# A nanobody against a phage gp6-like connector protein

The target is a phage gp6-like head-tail connector protein from Carnobacteriaceae, or possibly one domain of it. The site is largely helical, with exposed hydrophobic side chains set among charged and polar ones.

Target sequence: MNTNDLIAELLPKVKRHLRITWEYQDDEVKDMVEEGMAYFESIAGPCDFEQGLALTLLKDYCRYYWNGSVSFFEENYRHMLLNLQITNAKKRVER

Starting nanobody: QVQLQESGGGLVQAGGSLRLSCAASGNPKDLYVLGWYRQAPGKEREFVAAISRLGDTKYADSVKGRFTISRDNAKNTVYLQMNSLKPEDTAVYYCASLISLYWGQGTQVTVSS

Predicted structure:
């Protein structure tokens, strides 16, 4: 799945998580989702954002970002981030 | 570039202890999560333990309670204290950077019965 198709799939999921029911900020939400995907890939390697732990963390990251609190995300989620990092490393070893 | 250098391996009797060290250098992002994998002859590399920059740890079930991972962020060094060693722990132990998946050269641990 290419990046644009993935963002289109993620947009409604992130909007529901943030309780955004309007469309005029869709470009802003898409930009935020793209930034979040880049953040997780920089700290955890390639991620599957369609499901599972990476999707859960991306949605929570976007909620922190949307609410102006993203600077607290890493500390608050440090245990879950370690789990993501280990899981991703295991997938890369298996390839 | 990430460089990882293990030390502390050797021969030890079952029930004994060893302490492995890994000196790490490189981009701070790549050193965020450091850990240990091991590979026994004829088997795949398997996860042993990992530690984050913030001190969070995770262990394989087979080593919980016997192995302790720690790190010194000032020295960029990670340690694996291995207690109550079993012959099944015999393997080459690799220090690893888990974000970008860099490996050291490995250090042999041999546990005799």

Residues are numbered sequentially along each chain, not by an antibody scheme. All structures and outcomes here are computed predictions, and none has been measured.

At the start, the binder's CDR2 lies by the target's Glu74, Arg78 and His79, while CDR3 reaches the target's Ile43 and Arg92. Framework residues help cover the target's Ile86 and Val93. Each mutant is made from, and compared with, the baseline, meaning the best design so far.

## CDR2 and the rim of CDR3

With serine in place of Asp56, the nanobody is predicted to bind better. The aspartate forms a salt bridge with the target's Arg78 and a hydrogen bond to His79; serine gives up both and rests against Arg78 and Leu82. The binder's Tyr32 and Leu54 also gain contacts with the target's Glu74. An uncharged residue may sit more comfortably beside Leu82, and Ser56 enters the baseline.

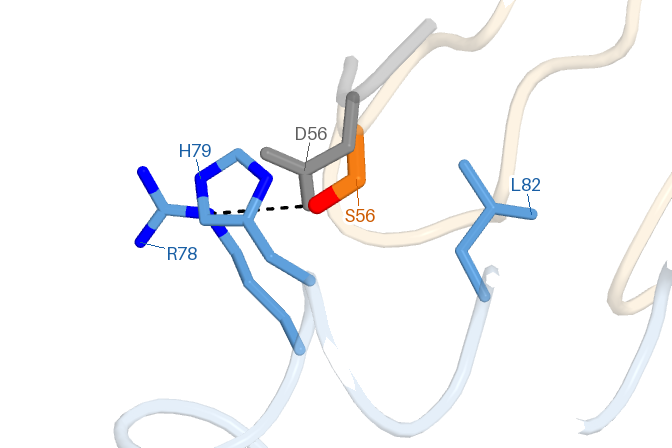
Serine (orange) in place of Asp56 (gray), with the target's Arg78, His79 and Leu82 in blue. The close-ups each come from a single predicted structure, whose polar contacts are dashed; some don't hold up in repeat predictions, and the text doesn't count them.

Tryptophan in place of Ser100 is expected to hurt. The serine only grazes the target's Arg92, whereas the indole reaches Gly45 and Pro46. That added contact may not repay the cost of accommodating a large ring.

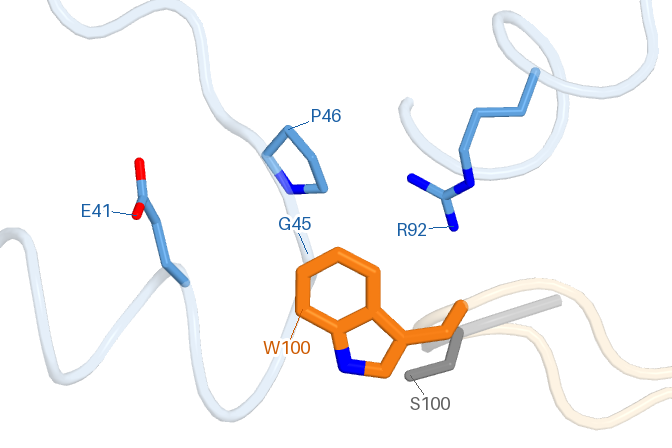
Tryptophan in place of Ser100, near the target's Gly45, Pro46 and Arg92.

Aspartate in place of Ser52, together with leucine in place of Thr57, sends computed binding sharply down. Both original residues just brush the target's Leu82, and the mutant has no reliably modelled pose. A charge beside that leucine could be costly, but the two mutations cannot be separated.

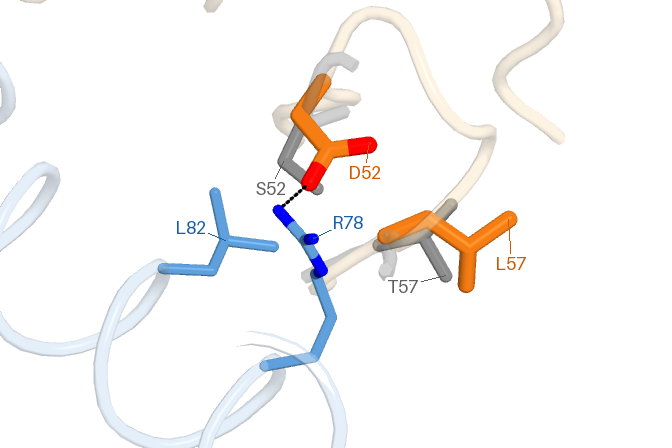
Aspartate in place of Ser52 and leucine in place of Thr57, with the target's Arg78 and Leu82.

Arginine in place of Lys58 leaves predicted affinity essentially unchanged. Either long, basic side chain hydrogen-bonds to the target's Asn83 and lies against Ile86. Lysine stays.

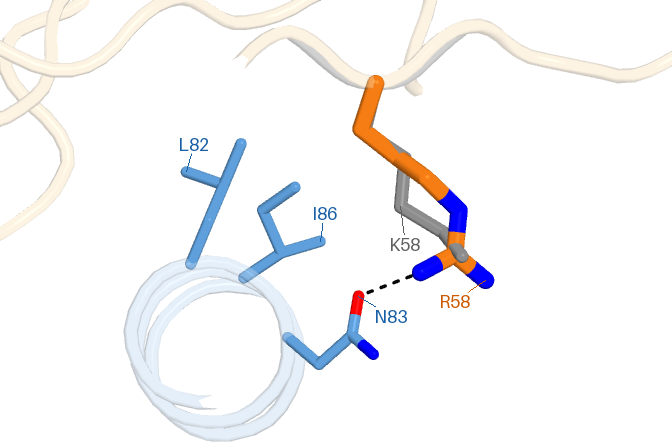
Arginine in place of Lys58, beside the target's Leu82, Asn83 and Ile86.

Combining leucine in place of Ser52 with proline in place of Ile99 is predicted to weaken binding greatly. No dependable pose emerges. In the baseline, Ile99 contacts the target's Ile43, Ala44 and Gln85, and its backbone hydrogen-bonds to Arg92. Proline might distort that backbone, or leucine might crowd CDR2.

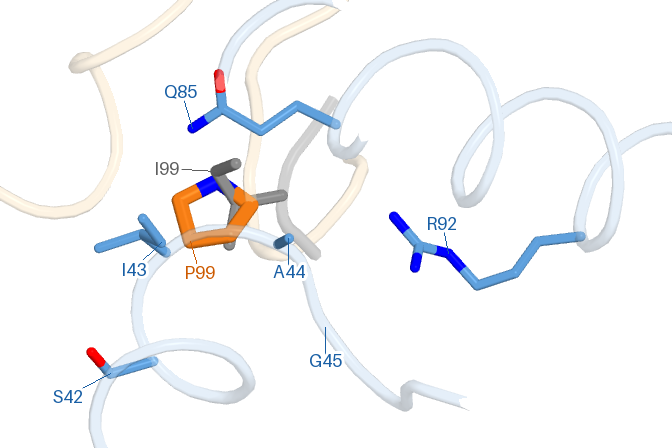
Proline in place of Ile99, with the target's Ile43, Ala44, Gln85 and Arg92.

The mutant with glycine in place of Ser52 and threonine in place of Ser56 is predicted to bind much worse. Its placement is uncertain, so we cannot follow the contacts of position 56 with the target's Arg78 and Leu82. Glycine could loosen the loop, though threonine's share is unknown.

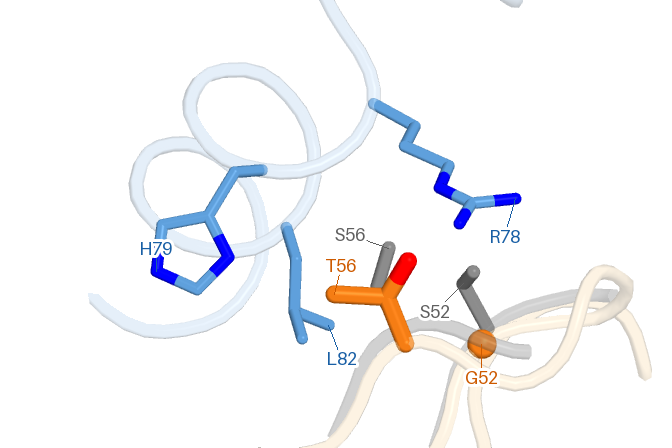
Glycine in place of Ser52 and threonine in place of Ser56, by the target's Arg78, His79 and Leu82.

## CDR1 and the contacts around the target's Glu74

Predicted affinity decreases with glutamate in place of Asp30. Neither acidic side chain in this CDR1 position makes a lasting contact with the target, so the interface offers no explanation.

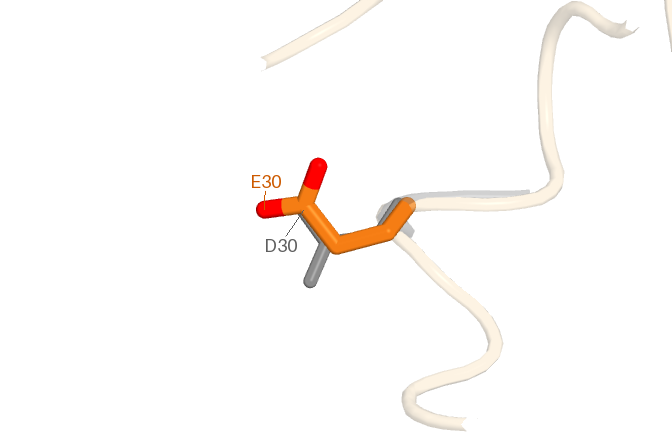
Glutamate in place of Asp30, with no target residue close enough to show.

Isoleucine in place of Leu54 is expected to hurt considerably. Leucine lies against both Glu74 and Arg78 of the target, but isoleucine keeps only Arg78. Contact with the target's Leu82 also passes from the binder's Ser56 to Lys58. Since the two side chains are isomers, shape is the likely issue: branching nearer the backbone seems to shift how CDR2 sits.

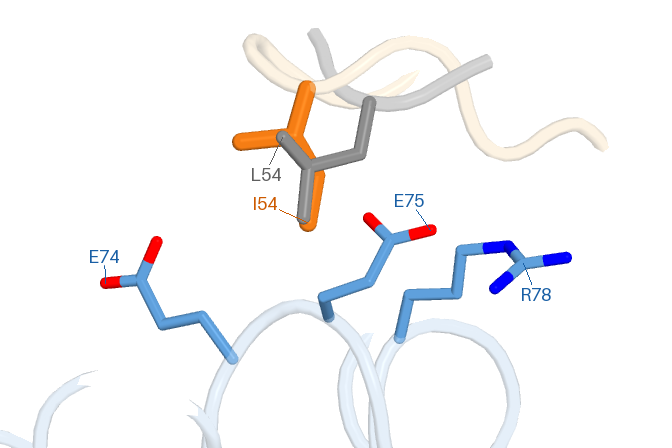
Isoleucine in place of Leu54, facing the target's Glu74, Glu75 and Arg78.

## The loops on either side of the target's Leu82 and Gln85

Tryptophan in place of Thr57, paired with valine in place of Ile99, is predicted to strengthen binding. Tryptophan, like threonine, hardly reaches the target's Leu82. Valine loses the target's Gln85 but keeps Ile43, Ala44 and the backbone hydrogen bond to Arg92. Meanwhile the binder's Ser56 gains a hydrogen bond to the backbone of the target's Arg78 and a contact with His79, suggesting that CDR2 settles more closely. Neither mutation can take the credit alone, and both join the baseline.

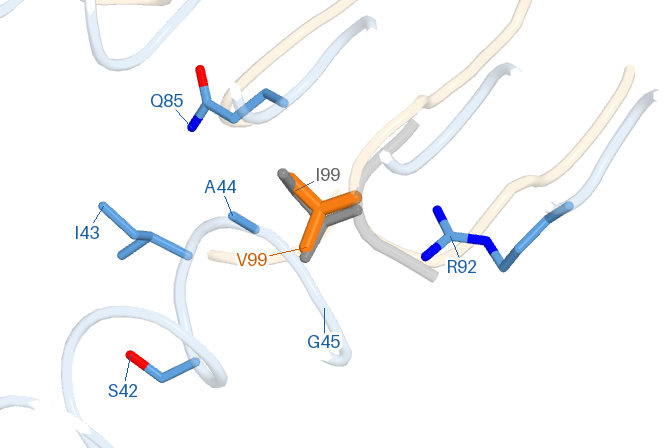
Valine in place of Ile99, among the target's Ile43, Ala44, Gln85 and Arg92.

Computed binding goes down steeply with phenylalanine in place of Ser56. The serine nestles among the target's Arg78, His79 and Leu82, whereas the mutant cannot be placed with confidence. A phenyl ring is probably too big for that space.

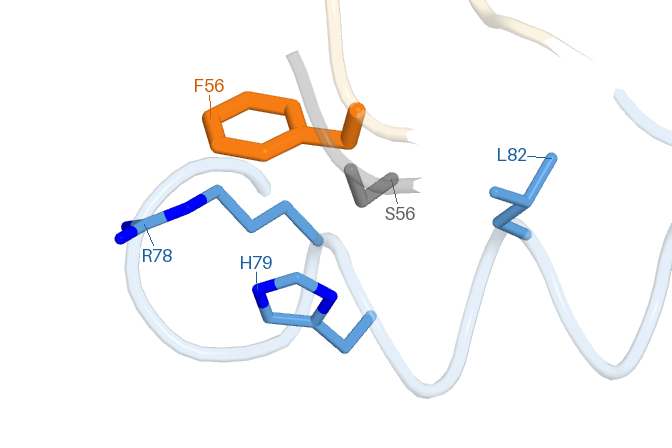
Phenylalanine in place of Ser56, with the target's Arg78, His79 and Leu82.

With asparagine in place of Tyr32 and threonine in place of Trp57, predicted affinity decreases markedly. Tyrosine leans on the target's Ile43 and Glu74 and hydrogen-bonds to the latter; the shorter asparagine only skims Ile43 and Gln85. Position 57 remains marginal to the target's Leu82, yet the binder's Ser56 loses its hydrogen bond and its contact with the target's His79. This hints that Trp57 supports CDR2, although either mutation could drive the decline.

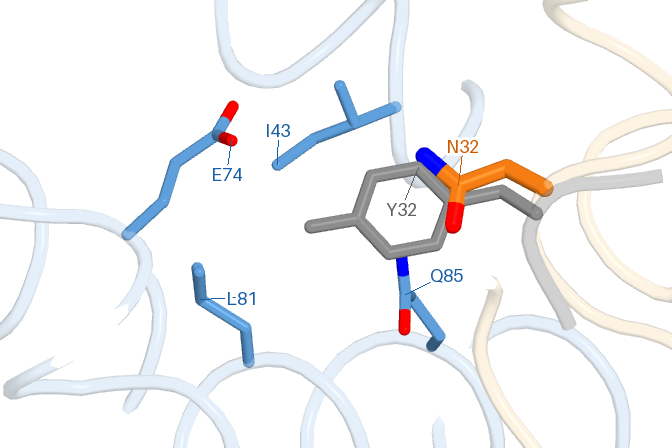
Asparagine in place of Tyr32, near the target's Ile43, Glu74, Leu81 and Gln85.

## CDR3 against the target's Ile43 and Arg92

Glutamate in place of Leu101 is predicted to weaken binding. Leucine covers the target's Arg92 and Val93, while glutamate scarcely meets Arg92 and forms no salt bridge. The position seems to depend on nonpolar packing, despite the positive charge nearby.

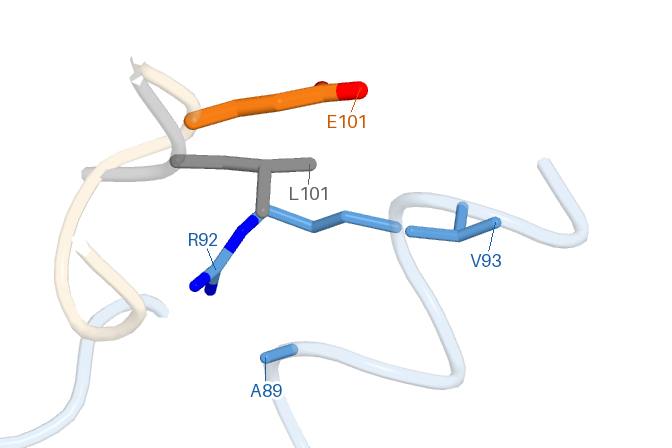
Glutamate in place of Leu101, beside the target's Ala89, Arg92 and Val93.

Histidine in place of Val99 gives a design predicted to bind far worse. It retains valine's contacts and even adds a hydrogen bond to the backbone of the target's Ser42. However, the binder's Tyr32 leaves the target's Ile43 and Glu74 for Gln85, losing its hydrogen bond. The ring apparently makes room for itself at the tyrosine's expense.

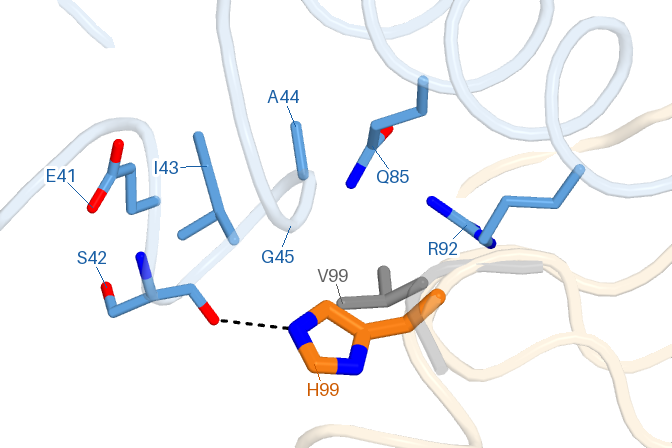
Histidine in place of Val99, with the target's Ser42, Ile43, Ala44, Gln85 and Arg92.

Phenylalanine in place of Leu101 brings computed binding down. It keeps the target's Arg92 and Val93 and adds Ala89, so lost contacts do not account for the result. Leucine's shape may simply fit better than a flat ring.

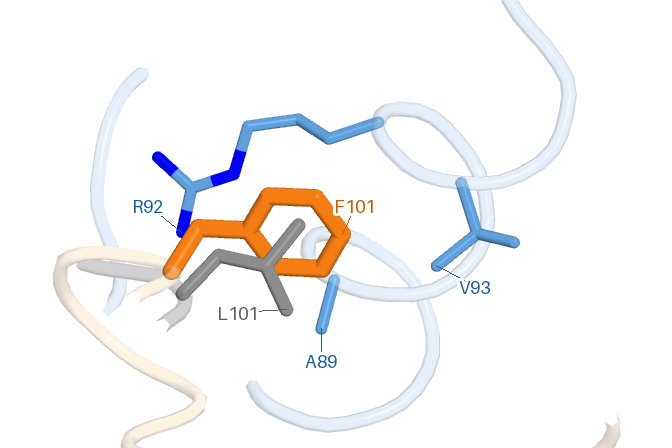
Phenylalanine in place of Leu101, against the target's Ala89, Arg92 and Val93.

Methionine in place of Ser52, along with tyrosine in place of Val99, is expected to hurt badly. There is no trustworthy pose to inspect. Both side chains grow, one beside the target's Leu82 and the other by Ile43 and Ala44, and either could crowd the interface.

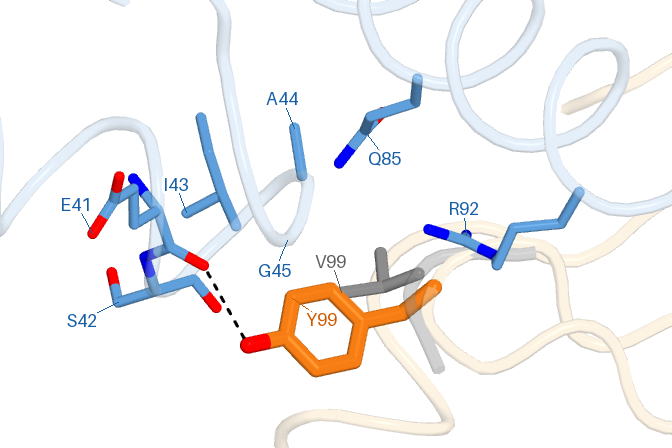
Tyrosine in place of Val99, near the target's Ser42, Ile43, Ala44 and Arg92.

## CDR2 beside the target's Arg78 and His79

Predicted affinity increases with valine in place of Ser56. Valine cannot make serine's hydrogen bond to the backbone of the target's Arg78, but it still contacts Arg78, His79 and Leu82. A compact nonpolar group plausibly suits the leucine and the aliphatic stem of the arginine. Val56 is carried forward.

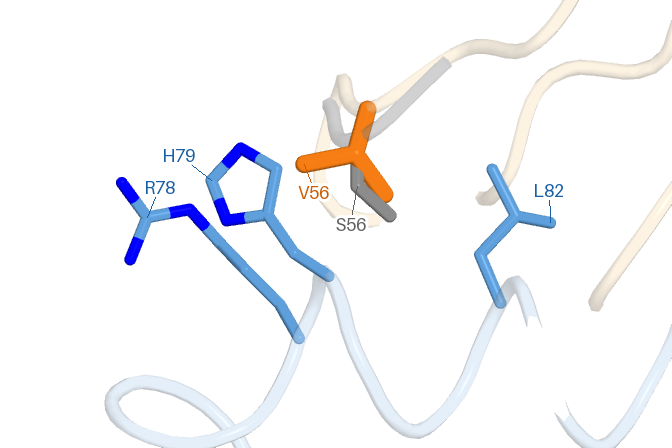
Valine in place of Ser56, among the target's Arg78, His79 and Leu82.

## What the target asks of a binder

The best design overall differs from the start by Val56, Trp57 and Val99. It is predicted to bind far better, with a confidently modelled interface.

Final nanobody: QVQLQESGGGLVQAGGSLRLSCAASGNPKDLYVLGWYRQAPGKEREFVAAISRLGVWKYADSVKGRFTISRDNAKNTVYLQMNSLKPEDTAVYYCASLVSLYWGQGTQVTVSS

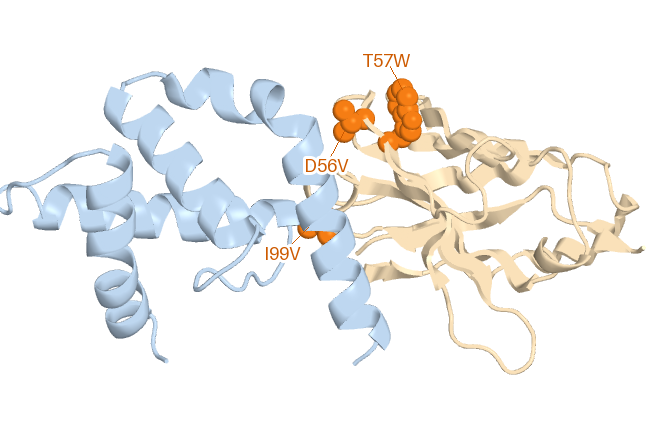
The final complex, with the target in pale blue, the binder in pale orange and the changed side chains as orange spheres.

The predictions favor close-fitting aliphatic side chains. On the binder, that means valine at 56 against the target's Arg78, His79 and Leu82, leucine at 54 across Glu74 and Arg78, and leucine at 101 over Arg92 and Val93. Position 99 appears to need a compact residue such as valine by the target's Ile43 and Ala44, with its backbone bonded to Arg92.

The favored design also keeps Tyr32 hydrogen-bonded to the target's Glu74, and a long basic residue at 58 reaching Asn83. Trp57 may help indirectly, but it is never tested alone. The binder's Val33, Tyr37, Phe47, Ala50, Leu98 and Trp103, none of them varied, cover the stretch from the target's Leu82 to Val93.

The predictions argue against rings at binder positions 56, 99, 100 and 101, acidic residues at 56 and 101, isoleucine at 54 and glutamate at 30. Ser52 is safest left alone, since every mutant that changes it loses a reliable pose, though always alongside a second mutation. On this surface, fit seems to count for more than an extra hydrogen bond or salt bridge.